# Recognition of a Mut7-C RNAse domain-containing protein by a minibinder

The target, a Mut7-C RNAse domain-containing protein from Methanothrix: MKDRYLADLMLLRLARWLRMAGHDVSNPPEGSDDSGLLEVALKEGRTLLTRDRLLARRCGKAGASCILIRSSDLDEQLRELLAAGVTLEMNPERCTLCNGILRKVEASGAYGSPGPEDADSLWRCEVCGKIYWRGTHWQGIRERLAGGGA

The starting minibinder, of 91 residues: NPEAEDRSERLTEAEVDRIGQAAFNELKAQVAGMSVAEKFARLEEVTDLLQQDNIDALPGISPGMKETLKANGQRARKAFIRNILIYADSQ

The two are predicted to dock like this:
Amino acid sequence: MKDRYLADLMLLRLARWLRMAGHDVSNPPEGSDDSGLLEVALKEGRTLLTRDRLLARRCGKAGASCILIRSSDLDEQLRELLAAGVTLEMNPERCTLCNGILRKVEASGAYGSPGPEDADSLWRCEVCGKIYWRGTHWQGIRERLAGGGA
Amino acid sequence: NPEAEDRSERLTEAEVDRIGQAAFNELKAQVAGMSVAEKFARLEEVTDLLQQDNIDALPGISPGMKETLKANGQRARKAFIRNILIYADSQ
């Protein structure tokens, strides 16, 4: 079973990579401070991802689920999540921008500007409309997610 | 465990907010003359560098402010990002 996550403001890059691995990671509410972030994590039953030790202690006191990320380096952060039991396999279920659900779509060229040659593997975000496809950049993503597993 | 303490833990909320606003004011001044596209690219670049703790690479931020951001840890950097995102949304 995959947990649902909420990323604090220092982990917006990590959030995008977790979405590439198929995880439900919400963005912080607009303008929210730490108290607002904690409140949303509790209300929605999300595990808060943070590098802020003070916020992590507040989560503990409030009974909120929290993962404290110690490194600033993306690959090290992915290794920390793997050690915490988070799966890291490329999985096109979530939009990296908005966390919306991706739907697989058919046919090369149907959208006017698909990526080169990988036309039979297209996904579209049902919320924001962004198009995703399997291309050479996908291999780099897969390799980074797998390397974060070390 | 010296890495168990974040120096920003000793700051009040008001002090954190002041640092974040001051850092953002330097960035705002830097982007004021840029095109819309250049402005958003710079805002994104700074936000990415802050998340990487790469304070020395921050473009156009004064040495004194860089020193302040290093000394005051995650909370000050989060406050800086919050101001950036509020500004970006207002544009």
């Amino acid at each position: 079973m995959k947990d649902r996550y909420l990323a604090d403001l220092m982990l917006l890059r990590l959030a995008r990579w977790l979405r590439m691995a198929g995880h439900d990671v919400s963005n912080p509410p607009e303008g929210s401070d730490d108290s607002g972030l904690l409140e949303v994590a509790l209300k929605e039953g999300r595990t808060l991802l943070t590098r802020d030790r003070l916020l992590a202690r507040r989560c503990g006191k409030a009974g909120a689920s929290c993962i404290l990320i110690r490194s600033s380096d993306l690959d090290e952060q992915l290794r920390e999540l793997l050690a915490a039991g988070v799966t890291l396999e490329m999985n096109p279920e979530r939009c990296t921008l908005c966390n919306g659900i991706l739907r697989k779509v058919e046919a090369s060229g149907a959208y006017g500007s698909p990526g080169p040659e990988d036309a039979d593997s297209l996904w579209r975000c049902e919320v924001c409309g962004k198009i995703y496809w399997r291309g050479t950049h996908w291999q780099g993503i897969r390799e980074r997610l797998a390397g974060g597993g070390a | 465990n010296p890495e168990a303490e974040d120096r920003s833990e000793r700051l009040t909320e008001a002090e954190v907010d002041r640092i974040g606003q001051a850092a953002f004011n330097e960035l705002k001044a830097q982007v004021a003359g840029m095109s819309v596209a250049e402005k958003f690219a710079r805002l994104e670049e700074v936000t990415d560098l802050l998340q990487q703790d790469n304070i020395d690479a921050l473009p156009g931020i004064s040495p004194g402010m860089k020193e302040t951001l290093k000394a005051n840890g995650q909370r000050a950097r989060k406050a800086f990002i919050r101001n950036i995102l509020i500004y970006a949304d207002s544009q």

The target site combines a hydrophobic stretch (Leu9, Met10, Leu12), an acidic cluster (Asp8, Asp34, Asp52) and several arginines (Arg13, Arg51, Arg53, Arg57). The binder meets it with helices 1, 3 and 5 and a loop. Every structure and effect described here is predicted, and none rests on a measurement. Each variant is built on, and compared with, the best design so far, called the incumbent.

## Helix 3 and its surroundings

The first variant changes binder glutamine 52 to tryptophan and leucine 85 to isoleucine. Gln52, in helix 3, rests against target Arg13 and hydrogen-bonds through its backbone to target Ser72; Leu85, in helix 5, grazes target Leu9 and Leu12. These mutations greatly weaken predicted binding. No reliable bound arrangement emerges, perhaps because the indole is too bulky.

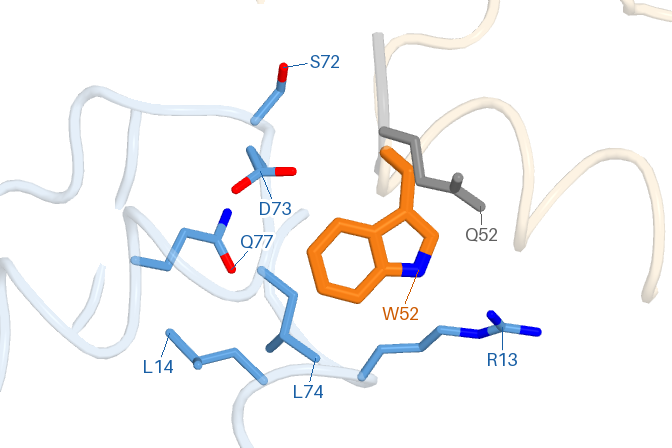
Glutamine 52 to tryptophan, with the old side chain gray, the new one orange, and target residues including Arg13 and Ser72 blue. Only one of the repeated predictions is pictured each time, with dashes for its possible hydrogen bonds; the text goes by what most predictions agree on, which may be fewer bonds.

Leucine 50 to tryptophan enlarges a helix 3 residue that only brushes target Met10. The predicted effect on binding is strongly negative. The binder's placement becomes uncertain; since the original contact is so slight, disturbed packing within the binder is a plausible cause.

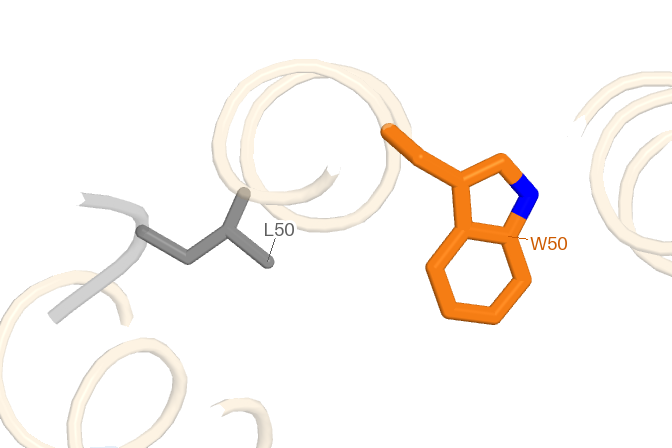
Leucine 50 to tryptophan, overlaid on the incumbent's pose.

Glutamate 44 to asparagine comes with aspartate 53 to tyrosine. Binder Glu44 skims target Arg16, while binder Asp53, in the loop, pairs with target Arg51 and touches Ser72. The combination sharply weakens modelled binding. No convincing complex forms; tyrosine cannot keep the salt bridge, but neither mutation is tested alone.

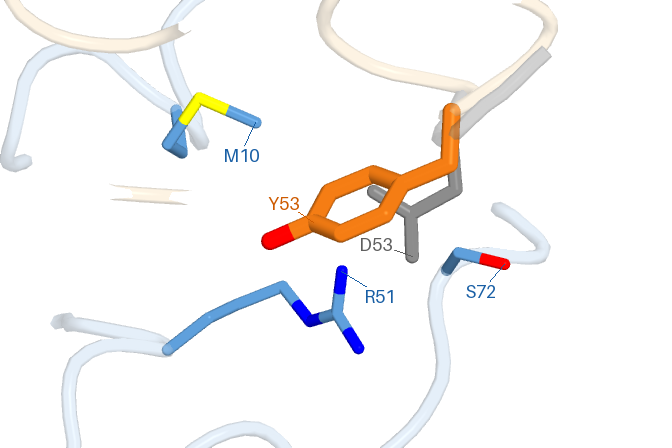
Aspartate 53 to tyrosine beside target Met10, Arg51 and Ser72.

Glutamine 51 to tryptophan accompanies glutamine 74 to tryptophan. Binder Gln51 lies against target Met10 and Leu12 and hydrogen-bonds to the backbone of Leu12 and Arg13; binder Gln74 touches target Met10 and Arg51. The outcome is a large predicted loss of binding. The binder finds no dependable position, possibly because two indoles crowd the space around target Met10.

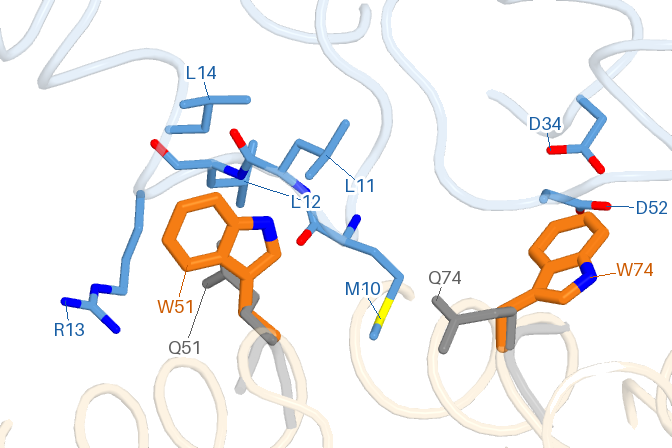
Glutamines 51 and 74 to tryptophan, overlaid on the incumbent's pose, with target Met10, Leu12, Arg13 and Asp52.

Glutamine 52 to methionine replaces the binder amide lying against target Arg13. Introducing it leaves predicted affinity about the same, and the incumbent stays. That contact and the backbone hydrogen bond to target Ser72 both persist, suggesting that the side-chain amide is dispensable.

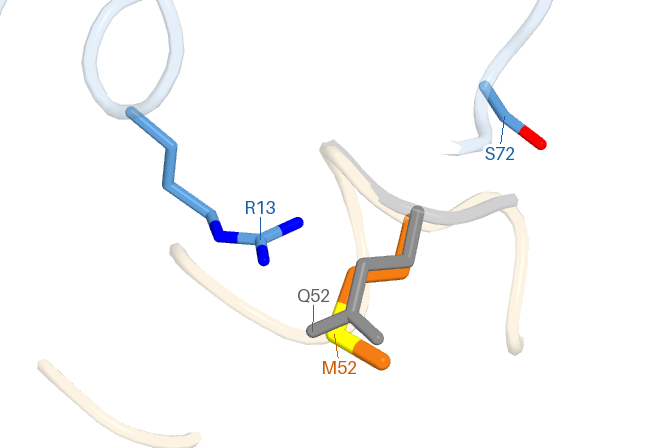
Glutamine 52 to methionine beside target Arg13 and Ser72.

## Helix 5 and the centre of the site

Lysine 78 to valine is paired with aspartate 89 to lysine. Binder Lys78 forms salt bridges with target Asp8, Asp34 and Asp52, whereas binder Asp89 sits near the similarly charged target Glu30. In this binder, the pair greatly reduces predicted binding. No credible complex remains, probably because short, neutral valine cannot engage the acidic cluster.

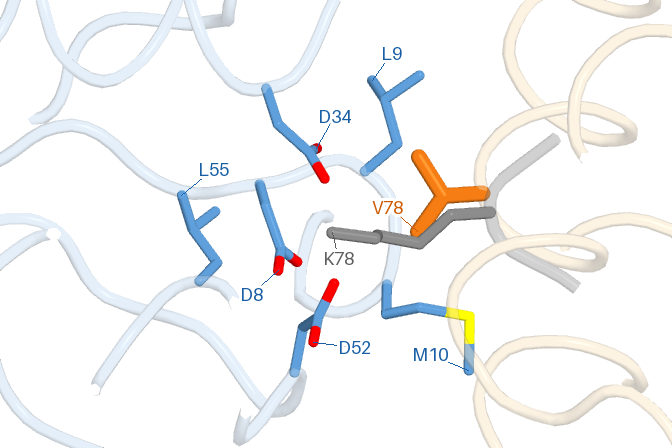
Lysine 78 to valine among target Asp8, Met10, Asp34 and Asp52.

Aspartate 6 to alanine and arginine 77 to glutamine alter binder residues that respectively graze target Arg53 and lean on target Met10. Together they strengthen predicted binding, and both are carried forward. Those contacts persist, while binder Lys78 shifts its packing from target Asp52 to Leu9. Such small changes do not explain the gain.

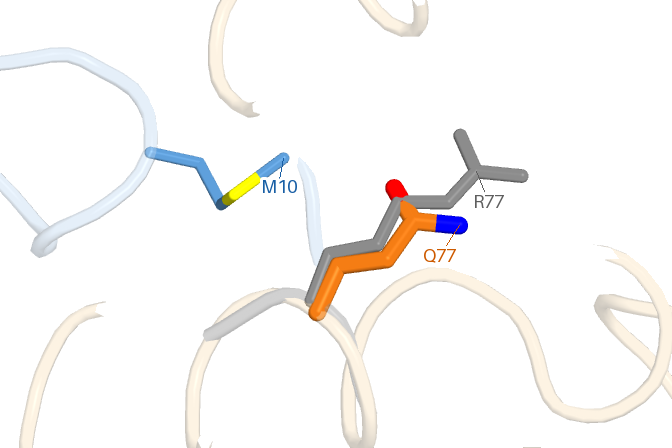
Arginine 77 to glutamine beside target Met10.

Leucine 50 to methionine joins isoleucine 81 to valine. Binder Leu50 brushes target Met10, and binder Ile81 rests on target Leu9. The computed effect on binding is positive, making this variant the incumbent. Met50 remains peripheral, but Val81 touches both target residues. Binder Arg82 gains a salt bridge to target Asp34, while binder Asp53 loses its bridge to target Arg51. The smaller valine may let helix 5 settle more snugly, although either mutation could be responsible.

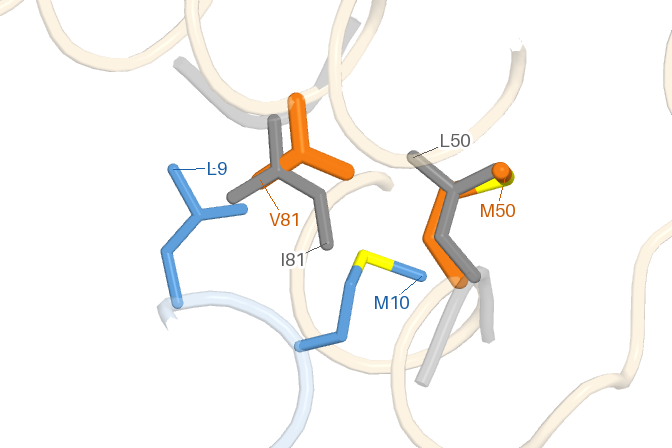
Isoleucine 81 to valine and leucine 50 to methionine near target Leu9 and Met10.

Lysine 78 to phenylalanine replaces the binder's partner for the acidic cluster, and isoleucine 86 to threonine alters a contact with target Gly31. The two severely weaken predicted binding. No bound arrangement is well supported, as might be expected when an uncharged ring faces clustered carboxylates.

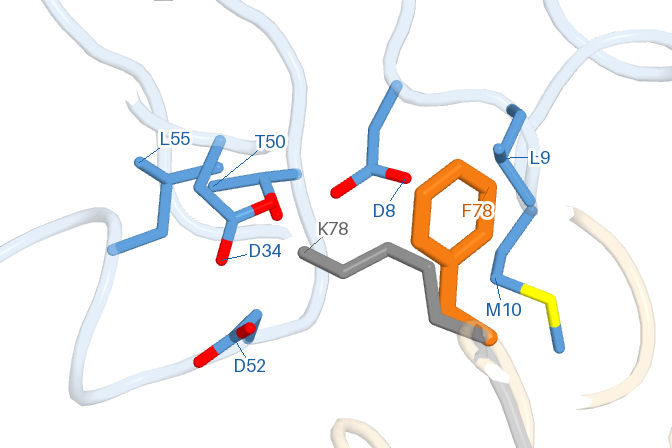
Lysine 78 to phenylalanine, overlaid on the incumbent's pose, with target Asp8, Asp34 and Asp52.

Glutamine 51 to glutamate and lysine 78 to arginine change the binder residues that hold the target's Leu9 and Arg13 backbone and its acidic cluster, respectively. The outcome is a loss of modelled binding. Glu51 bonds to the target backbone at Leu12 and Arg13, and Arg78 keeps the salt bridges, but binder Arg82 loses its bonds to target Ser32 and Asp34. The broader guanidinium group may displace this neighbour.

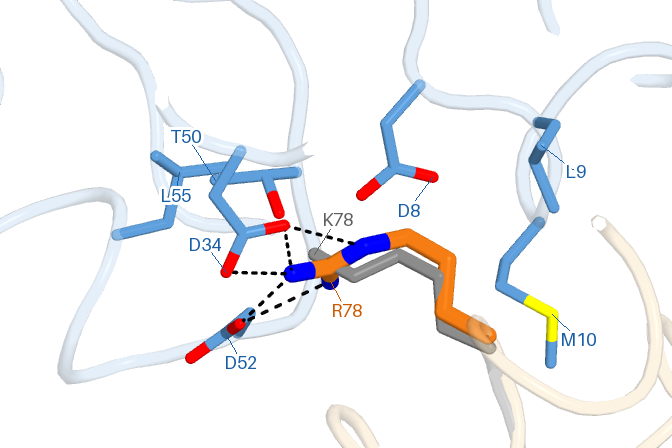
Lysine 78 to arginine among target Asp8, Asp34 and Asp52.

Glutamine 77 to lysine, with lysine 78 to methionine, moves the binder's charge from the acidic cluster to a position skimming target Met10. Introducing the pair greatly decreases predicted affinity. Lys77 lies against target Met10, and Met78 touches target Asp8, Leu9, Met10 and Leu37, but the salt bridges from binder positions 78 and 82 disappear. Nonpolar packing apparently cannot replace a well-placed charge.

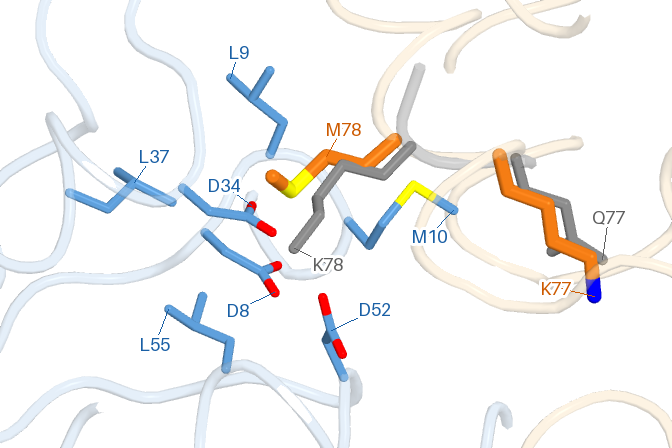
Lysine 78 to methionine and glutamine 77 to lysine near target Asp8, Met10, Asp34 and Asp52.

Glutamine 52 to tryptophan, beside target Arg13, is now combined with lysine 78 to aspartate, at the acidic cluster. In this binder, the mutations sharply reduce computed binding. No trustworthy complex results. Repulsion between carboxylates is a likely cause, though the tryptophan may contribute.

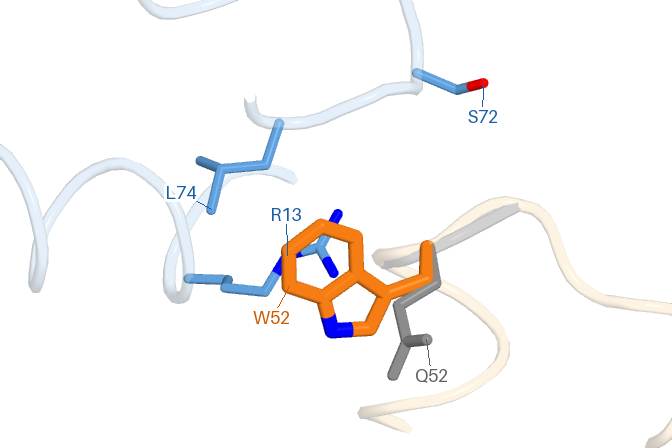
Glutamine 52 to tryptophan, overlaid on the incumbent's pose, with target Arg13, Ser72 and Leu74.

## Helix 1 and the flanks of helix 5

Glutamate 9 to aspartate shortens the binder's link to target Arg53 and Arg57, while valine 81 to isoleucine enlarges the residue on target Leu9 and Met10. These mutations weaken predicted binding. Asp9 pairs only with target Arg53, and Ile81 touches only target Met10. The shorter acid probably lacks reach, although its effect is not isolated.

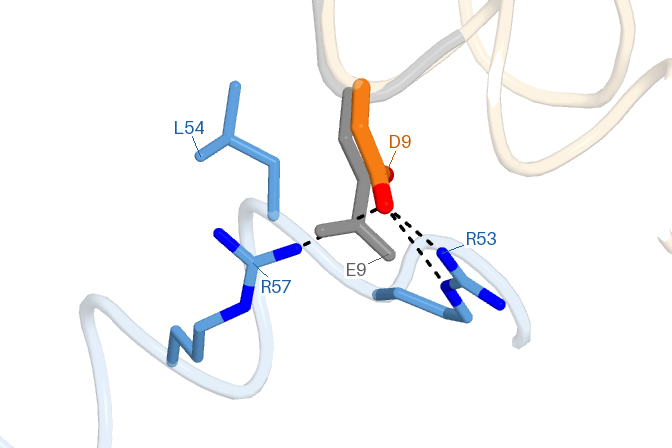
Glutamate 9 to aspartate beside target Arg53, Leu54 and Arg57.

Aspartate 89 to proline removes the binder's negative charge near target Glu30. The effect on modelled binding is strongly negative. Pro89 makes no lasting contact, binder Glu5 leaves target Arg53, and binder Gln51 loses its hydrogen bond to target Arg13. Proline, lacking a backbone NH, may distort the end of helix 5.

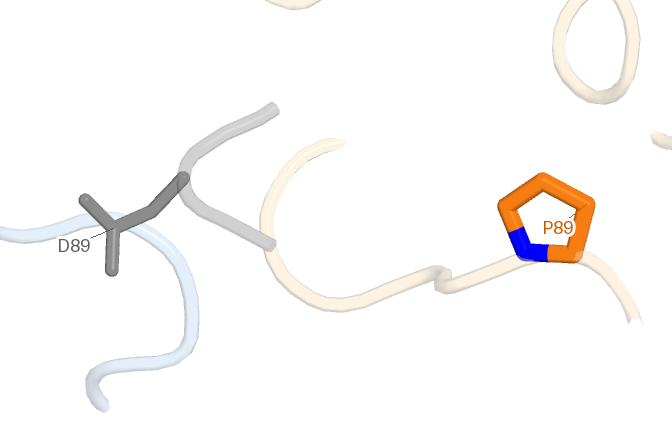
Aspartate 89 to proline, with the incumbent overlaid on the variant's pose.

Glutamate 5 to aspartate and arginine 75 to leucine change binder residues resting on target Arg53 and Leu54, respectively. The pair greatly weakens predicted binding. Asp5 only grazes target Arg51, and Leu75 meets target Asp52. Lost packing and reduced positive charge near the acidic cluster may both matter.

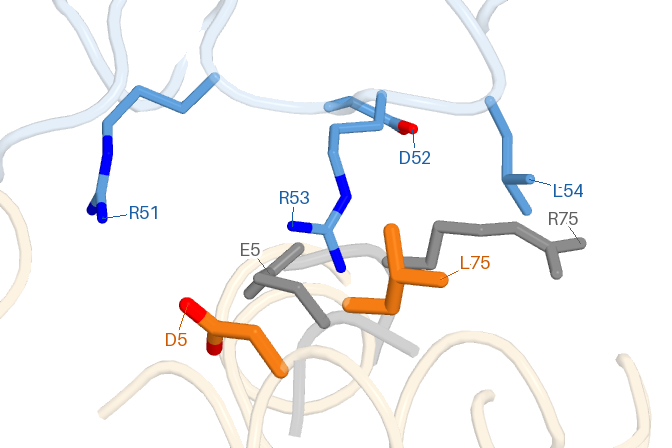
Arginine 75 to leucine and glutamate 5 to aspartate near target Arg51, Asp52, Arg53 and Leu54.

Arginine 82 to lysine alters a binder residue that touches target Leu9, hydrogen-bonds to the Ser32 backbone and pairs with Asp34. The outcome is a predicted loss of binding. Lys82 keeps the first two interactions and touches target Gly31, but loses the salt bridge. Arginine's longer, forked side chain seems better able to serve both polar partners.

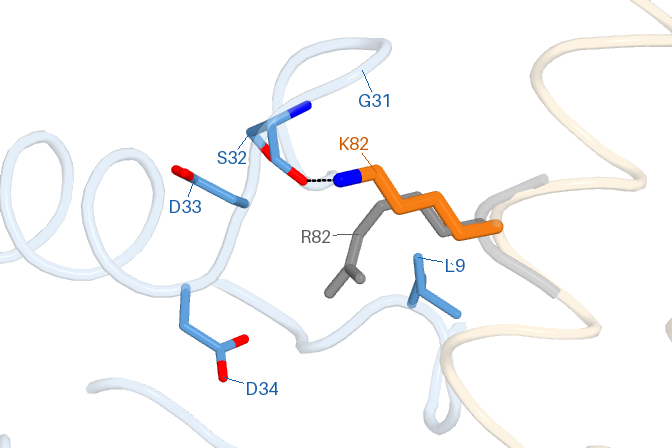
Arginine 82 to lysine beside target Leu9, Gly31, Ser32 and Asp34.

## Around target Arg13 and Arg51

Glutamine 51 to glutamate and glutamine 52 to glutamate place acids where the binder grips the target backbone and leans on target Arg13. Introducing them leaves predicted affinity essentially unchanged, and the incumbent stays. Glu51 hydrogen-bonds to the target backbone at Leu12 and Arg13, while Glu52 forms no salt bridge with that arginine. This tolerance hints that binder Arg78 caused the earlier loss when paired with Glu51.

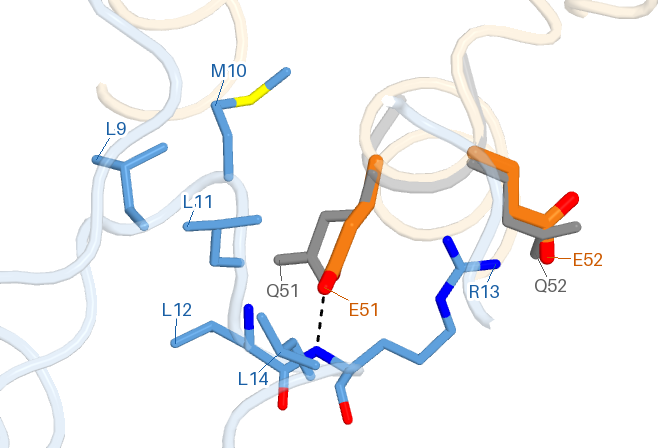
Glutamines 51 and 52 to glutamate beside target Met10, Leu11, Leu12 and Arg13.

Glutamine 74 to valine shortens a binder side chain lying against target Arg51 and Asp52. In this binder, the mutation boosts predicted binding and is kept. Val74 retains both contacts. Binder Gln51 gains a hydrogen bond to the target Leu12 backbone, and binder Asp53 gains one to target Ser72, although some packing is lost elsewhere. A compact side chain may let these polar groups seat better.

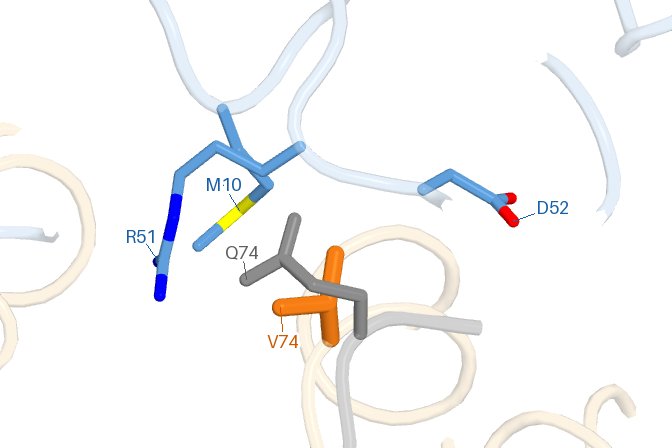
Glutamine 74 to valine near target Met10, Arg51 and Asp52.

## The interface as a whole

The best design carries Ala6, Met50, Val74, Gln77 and Val81, and is predicted to bind far better than the start, with a confidently modelled interface.

Its sequence: NPEAEARSERLTEAEVDRIGQAAFNELKAQVAGMSVAEKFARLEEVTDLMQQDNIDALPGISPGMKETLKANGVRAQKAFVRNILIYADSQ

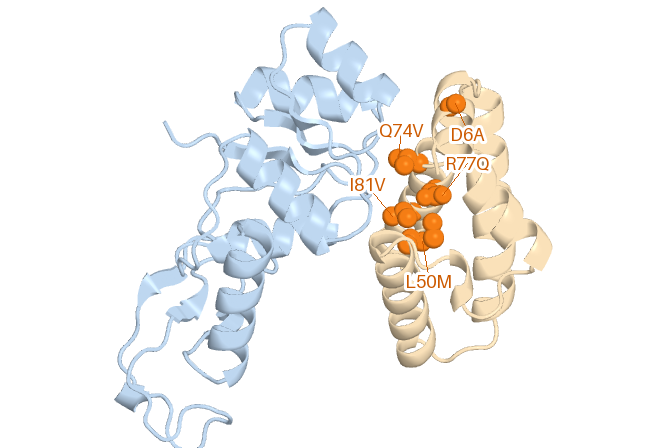
The final complex, with the target pale blue, the binder pale orange and the side chains that differ from the start as orange spheres.

The predictions favor a binder that meets the acidic cluster with lysine at 78 and arginine at 82; even variants that preserve those charges fare worse. They also favor a hydrogen-bonding side chain at 51 for the target backbone around Leu12, and glutamate at 9 to reach target Arg53 and Arg57. Compact valine suits position 74 and, less certainly, 81, against target Met10. Binder Arg75 appears worth retaining beside target Leu54, while position 52 accepts methionine as well as glutamine.

The predictions disfavor removing the charge at 78, proline at 89 and tryptophan at 50. Large aromatics at binder positions 51, 52, 53 and 74 also look unfavorable, though that evidence comes only from paired mutations.